The binder covered a mostly helical surface of an ArsR domain protein, a bacterial regulator from a mine drainage metagenome. Leucines, alanines and aromatic side chains made much of this surface nonpolar, with several arginines around it. The starting design, a 63-residue minibinder, laid two helices across it. All structures and outcomes here were computed, and none was confirmed by experiment.

Target sequence: MLIVVDMMAGAKVELGLVPRLERLTGEDASCCVPEYRALSREVTHAQGFSRALTRARALSDRSRMTAVILLRRRPELCACEIQAVLGVSHATVSHHMRILSKAGIVQGRRKGKWMYYRLASAAGVDIP

Starting binder: SMSDEELQELLEEIVGPIYNLEDMYEENGNSDPEIKATLIMLLKMAIAIQDELERRREERESQ

Co-folded model of the target and the binder:
């Protein structure tokens, strides 16, 4: 797949990152130089960028996105309620919710012998 | 800090999630705000990585 250009050769091979972004935002991306510089510095230090990537990967699953959407509508749900909506085993719910929790997207708490989940306050690192 | 090779690997790791989320976005009528926000973030990250790799290449060639 030729999504990533060979930067050493200076040639761009059908990656289309800027056009893809412009189609999503409806805005000219050329005005984003200060933002790109900020992101470029974070990339070289990797801390904020790694956190943002972990979050993106966590949301890159249909079951996990469904769980997040449910939690937007209901501020707190037990694992059993999430399991019922997703139609999967308890172990599968635990797996998905652990991924979302490690990414800082949800918070879990135990109440008796049941796990309850809510969206984490704020999105964490503010990368637009 | 990350080496050129590490940055390239990171860029390649972002591509899979971009394509997966684009497929999900299209299936939801190109309107789901959470998928859209995530795609915008991934694309900005990928553009930033490409820009940094190009900056490093230009710096090496100017020396």
């Amino acid at each position: 797949m030729l999504i990533v250009v060979d930067m050493m050769a200076g040639a761009k091979v059908e990656l289309g990152l800027v056009p893809r972004l412009e189609r999503l935002t409806g805005e000219d991306a050329s005005c984003c130089v200060p933002e790109y510089r900020a992101l470029s510095r974070e990339v070289t230090h990797a801390q904020g960028f790694s956190r943002a990537l972990t979050r993106a990967r966590a949301l890159s699953d249909r079951s996990r996105m469904t769980a997040v959407i449910l939690l937007r509508r209901r501020p707190e749900l037990c694992a059993c309620e999430i399991q019922a909506v997703l139609g999967v085993s308890h172990a599968t719910v635990s797996h998905h919710m652990r991924i979302l929790s490690k990414a800082g997207i949800v918070q879990g708490r135990r109440k008796g012998k049941w796990m309850y989940y809510r969206l984490a306050s704020a999105a964490g690192v503010d990368i637009p | 800090s990350m080496s050129d090779e590490e940055l390239q690997e990171l860029l390649e790791e972002i591509v899979g999630p971009i394509y997966n989320l684009e497929d999900m976005y299209e299936e939801n009528g190109n309107s789901d705000p959470e998928i859209k926000a995530t795609l915008i973030m991934l694309l900005k990250m990928a553009i930033a990585i490409q820009d940094e790799l190009e900056r490093r290449r230009e710096e090496r060639e100017s020396q």

Each mutant was compared with the parent, meaning the best design at that point. Edited positions always belong to the binder.

## Position 19

Y to E at position 19, in the first helix, was predicted to be tolerated. The tyrosine had only grazed target M1 and R20, and the glutamate stayed at the fringe of R20 without forming a salt bridge. The parent was unchanged.

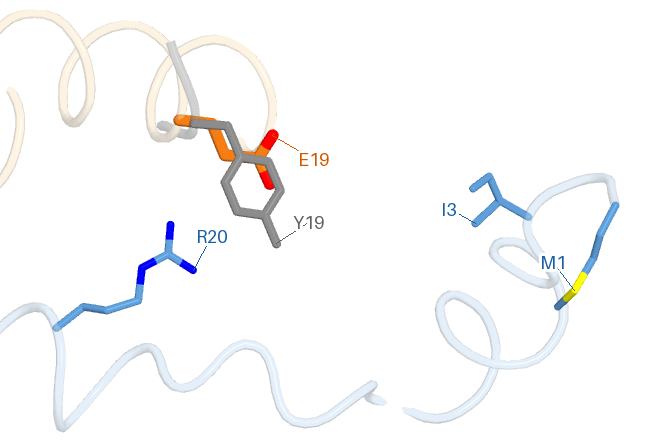
Y to E at position 19 near target M1, I3 and R20, with the old side chain gray, the new one orange and target residues blue. Dashes in these pictures mark polar contacts in a single prediction; only those that persist from model to model count as bonds in the text.

## Positions 22 and 49

E to H at position 22, together with I to V at position 49, left predicted binding about the same. Histidine replaced a salt bridge to target R20 with a hydrogen bond, while the shorter valine in the second helix lost steady contact with target F49. Neither edit was carried forward.

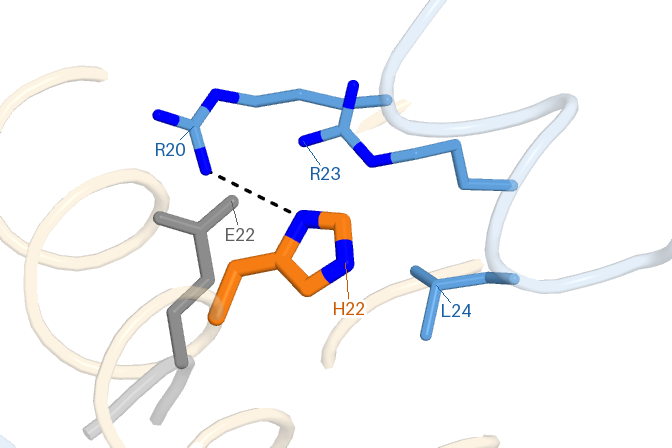
E to H at position 22 with target R20, R23 and L24, the old binder overlaid on the new pose.

## Position 27

E to K at position 27 was predicted to be neutral. It turned a salt bridge with target R62 into a close approach of like charges, yet was tolerated, perhaps because flexible side chains can turn toward water. The parent kept its glutamate.

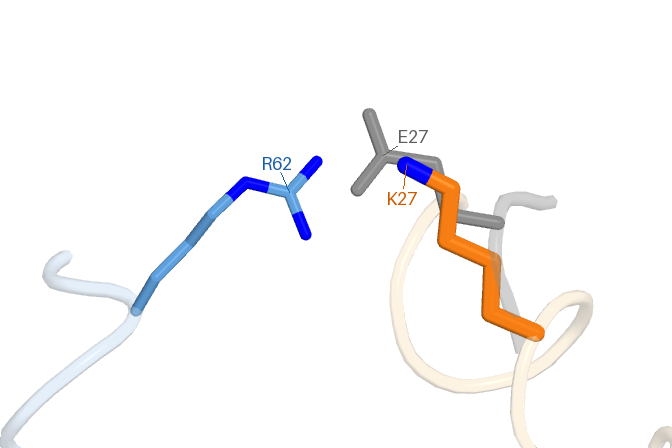
E to K at position 27 beside target R62.

## Position 40

With I to K at position 40, the binder was predicted to bind more tightly. The isoleucine, in the second helix, had rested against target L21, L24 and T25, whereas the lysine kept only T25. Binder K44 also lost touch with target L21. These losses did not explain the gain. The mutant became the parent.

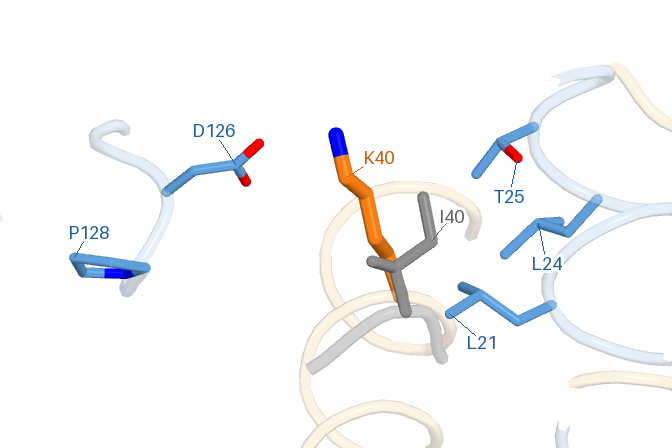
I to K at position 40 among target L21, L24, T25, D126 and P128.

## Position 36

K to I at position 36 was predicted to be damaging. Both side chains lay against target L24, so the extra hydrophobicity brought no new partner, and binder I14 and M45 lost contact with target L53. A rigid, branched side chain may have seated the helix less well than a flexible lysine. The edit was dropped.

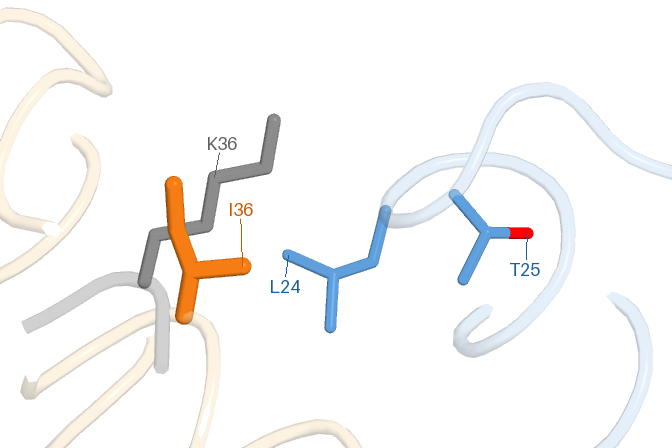
K to I at position 36 beside target L24 and T25.

## Position 57

The charge reversal R to E at position 57 made little predicted difference. Neither residue, late in the second helix, had steady contact with the target, which probably left the charge little to act on. The arginine stayed.

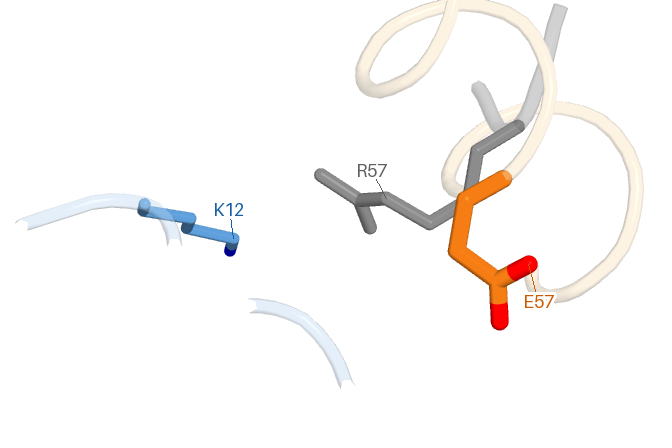
R to E at position 57, shown with target K12.

## Position 41

M to F at position 41 was predicted to be tolerated. The ring kept the methionine's contacts with target A56 and I127 and added A52, while binder I14 lost target L53. There seemed to be room for a larger nonpolar group but no reward for it, so methionine was retained.

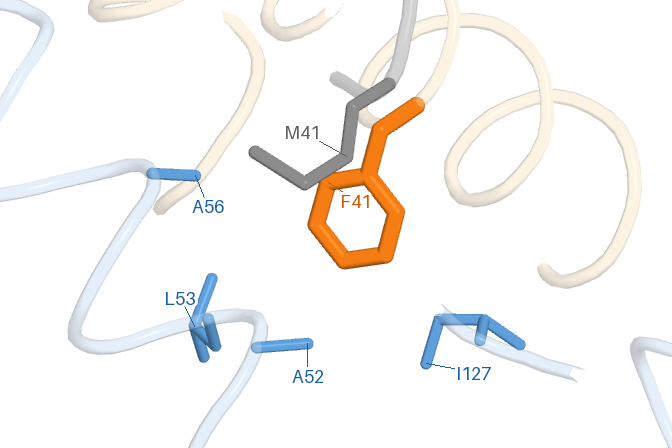
M to F at position 41 among target A52, L53, A56 and I127.

## Position 46

Weaker binding was predicted for A to E at position 46. The alanine had sat against target L17, and the glutamate put a longer, charged group against that same leucine. The binder shifted, its L10, P17 and Y19 losing target L53, S60 and R20 respectively, although new contacts formed elsewhere. This suggested a close, nonpolar fit with little room for a carboxylate. The parent kept alanine.

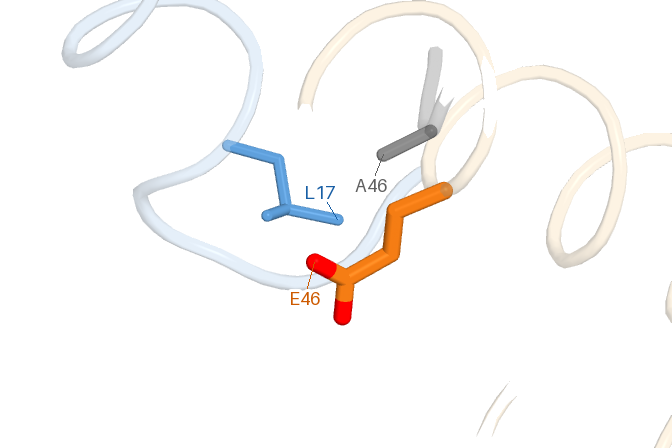
A to E at position 46 against target L17.

## Position 47

The mutant with I to M at position 47 was predicted to bind more weakly. Isoleucine had nestled among target L17, V18, L21 and Y36, but methionine reached only L17 and Y36. Both are nonpolar, so shape was the likely difference, with the branched chain filling this site more fully. The edit was discarded.

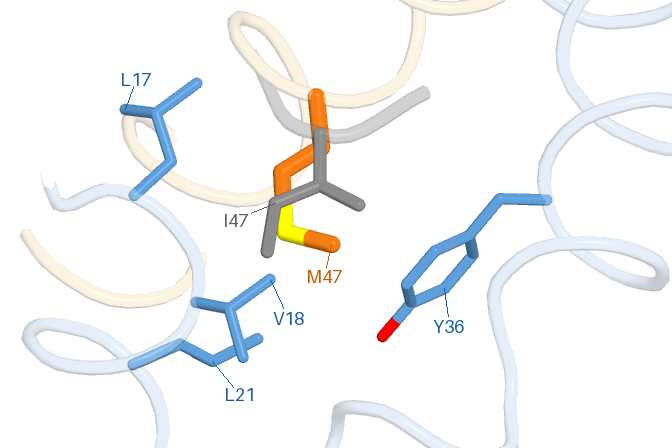
I to M at position 47 among target L17, V18, L21 and Y36.

## Position 44

K to L at position 44 was predicted to be advantageous. In the parent, the lysine had leaned on target Y36, while the leucine settled against target L21, C32 and E35. Binder K40 left target T25 and formed a salt bridge with E35, and binder M45 gained target L39. The two positions appeared to divide the work, leucine supplying nonpolar contact and the lysine a helical turn away pairing with the acid. This mutant became the parent.

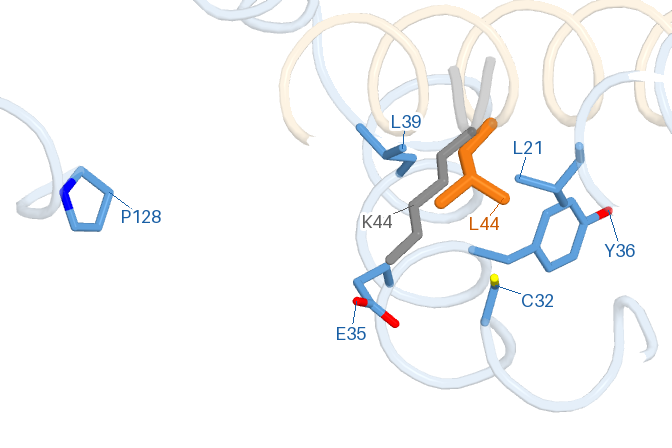
K to L at position 44 with target L21, C32, E35, Y36, L39 and P128.

## Position 19 on the new parent

Y to E at position 19, repeated in this background, was predicted to be neutral. Here the tyrosine had lain against target R20, which the glutamate only brushed. Opposite charges again failed to pair, and the tyrosine stayed.

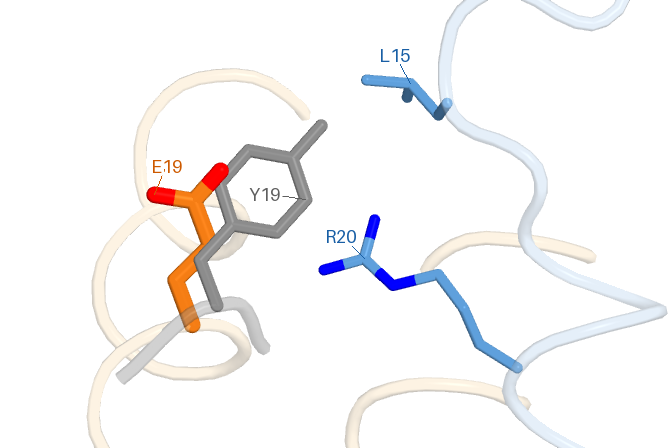
Y to E at position 19 near target L15 and R20.

## Position 13

Tighter binding was predicted for E to S at position 13, in the first helix. A salt bridge with target R57 became a hydrogen bond. Elsewhere, binder M24 gained target S60 and binder K40 regained target T25, while binder E52 lost target T44. The shorter side chain may have let the binder settle differently, though the contacts gave no clear cause. Serine was carried forward.

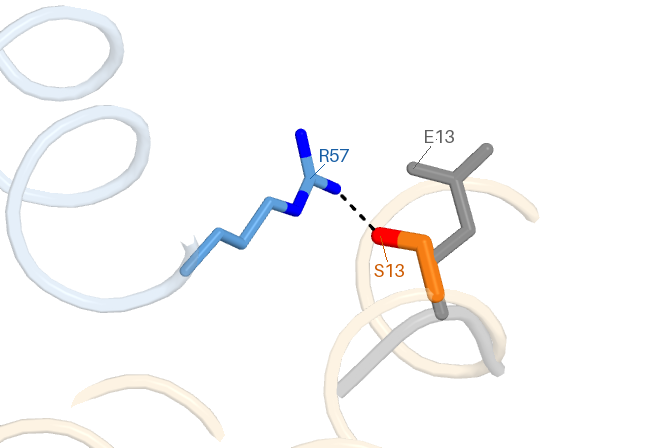
E to S at position 13 beside target R57.

## Positions 13 and 17

S to E at position 13, combined with P to M at position 17, was predicted to bind more tightly than the parent. Glutamate restored the salt bridge with target R57. Proline had only skimmed target R57 and S60, whereas methionine lay against both and against A56. Methionine also offers the backbone hydrogen bond that proline denies a helix.

Because position 13 had reverted, this mutant differed from the preceding parent, which it also surpassed, only by M17. That comparison credited the methionine, though serine was never tested alongside it. Both edits were carried forward.

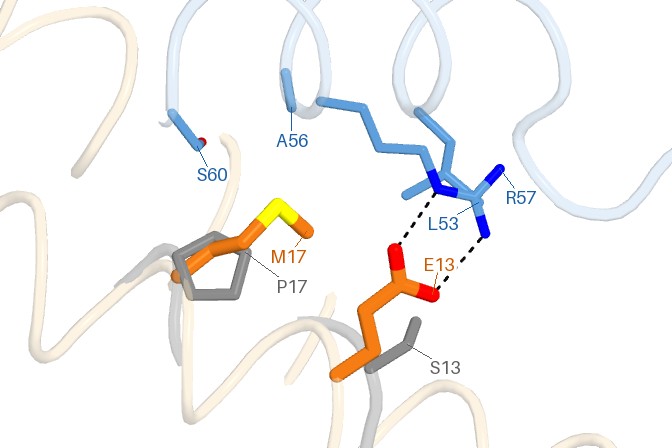
P to M at position 17 and S to E at position 13, with target L53, A56, R57 and S60.

## Position 44 revisited

L to F at position 44 was predicted to be damaging. Leucine had by now contacted target L21, C32, E35 and L39, and phenylalanine kept only L21. Binder L10 also lost target F49. The flat, bulky ring probably could not enter the space that leucine occupied, and it was not kept.

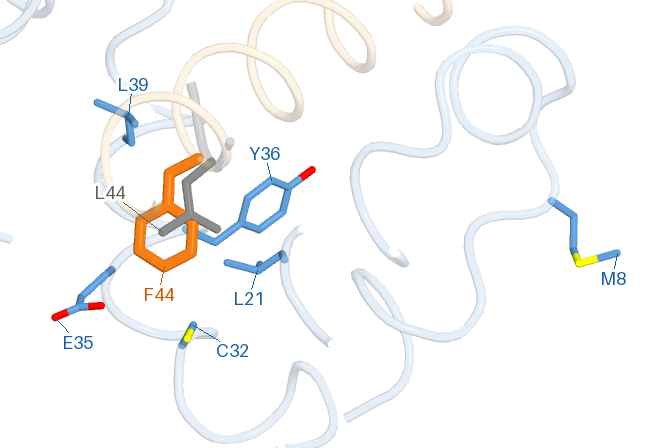
L to F at position 44 with target M8, L21, C32, E35, Y36 and L39.

## Positions 20 and 41

Together, N to T at position 20 and M to L at position 41 were predicted to be tolerated. Threonine gave up the asparagine's hydrogen bond to the backbone of target S60 and stayed only loosely near S60 and R62. Leucine matched the methionine's contacts with target L39 and A52. The parent was unchanged.

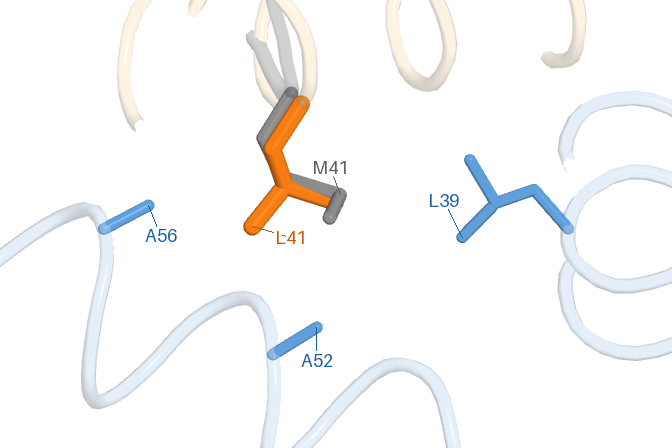
M to L at position 41 with target L39, A52 and A56.

## Positions 41 and 49

M to L at position 41, paired with I to A at position 49, had no clear predicted effect. Leucine again held target L39 and A52. Alanine scarcely reached target F49, but binder I14 gained contact with that ring, possibly compensating. Neither edit was adopted.

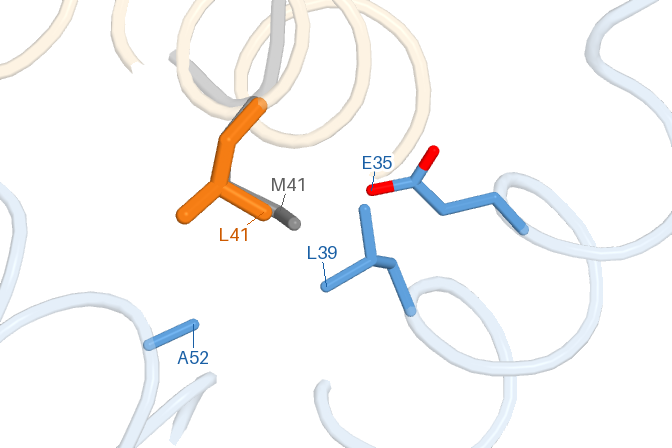
M to L at position 41 with target E35, L39 and A52.

## Position 38

T to V at position 38 was predicted to be neutral. Threonine had been marginally in contact with target A56, L59 and M65, and the similarly shaped valine sat against target A56, L59 and I127. Replacing the hydroxyl with a methyl suited these neighbors but brought no clear gain, so threonine remained.

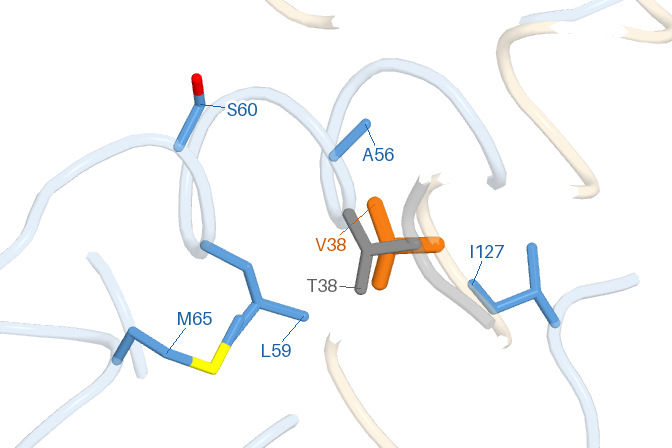
T to V at position 38 among target A56, L59, S60, M65 and I127.

## Position 23

For D to E at position 23, predicted binding was about the same. Both acids only grazed target R62, and the added length produced no salt bridge. The aspartate stayed.

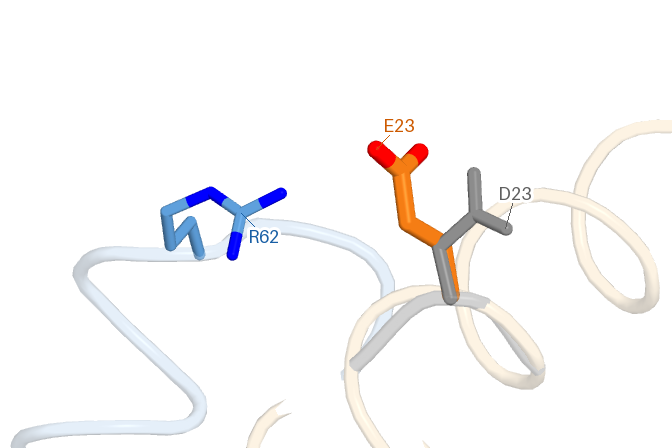
D to E at position 23 near target R62.

## Position 44 once more

L to D at position 44 was predicted to weaken binding. Aspartate lost the leucine's close fit and only brushed target L21, Y36 and L39. Binder K40 lost its salt bridge with target E35, and binder D51 its hydrogen bond with target Y36. A short acid was probably ill suited to nonpolar surroundings next to another acid. Leucine was retained.

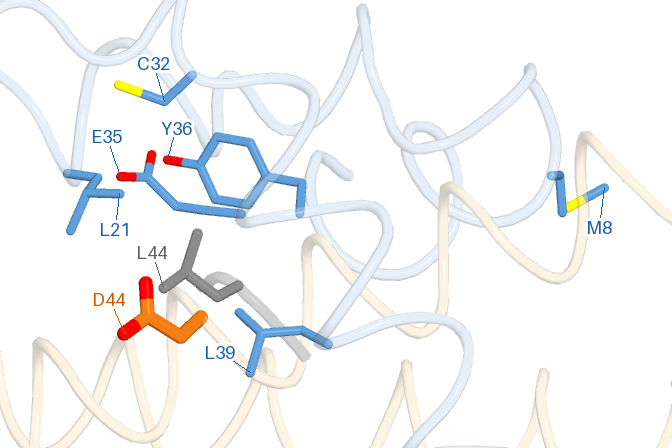
L to D at position 44 with target M8, L21, C32, E35, Y36 and L39.

## The final design

The best design carried P to M at position 17, I to K at position 40 and K to L at position 44. It was predicted to bind far more tightly than the start, and its interface was modelled with confidence.

Final binder: SMSDEELQELLEEIVGMIYNLEDMYEENGNSDPEIKATLKMLLLMAIAIQDELERRREERESQ

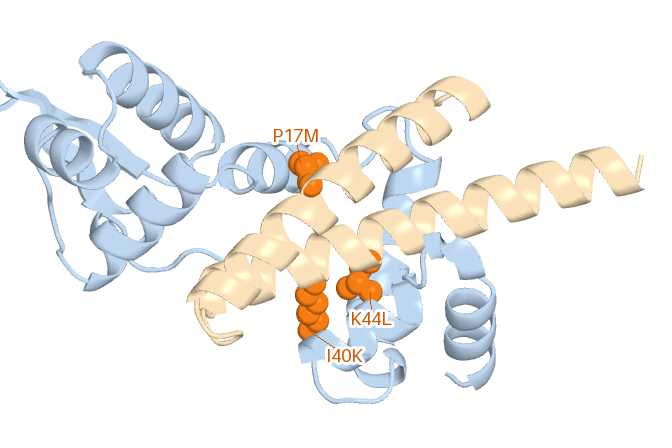
The final complex, with the target pale blue, the binder pale orange and side chains that differ from the start as orange spheres.

## What this target wants

The predictions favored a well-fitted nonpolar face on the second helix: leucine at position 44 against target L21, C32 and L39, isoleucine at 47 against target L17, V18 and Y36, and a small alanine at 46 against target L17. Beside this core they favored lysine at 40, where it could pair with target E35, and lysine over isoleucine at 36. In the first helix they favored methionine over proline at 17, spanning target A56, R57 and S60.

Position 41 accepted several large nonpolar residues, and edits at 19, 20, 22, 23, 27, 38, 49 and 57 made little predicted difference, alone or in the pairs tried. The salt bridges tested with the target's arginines appeared dispensable. The changes to avoid, by these predictions, were acids at 44 or 46, an aromatic ring at 44, and methionine in place of the branched residue at 47.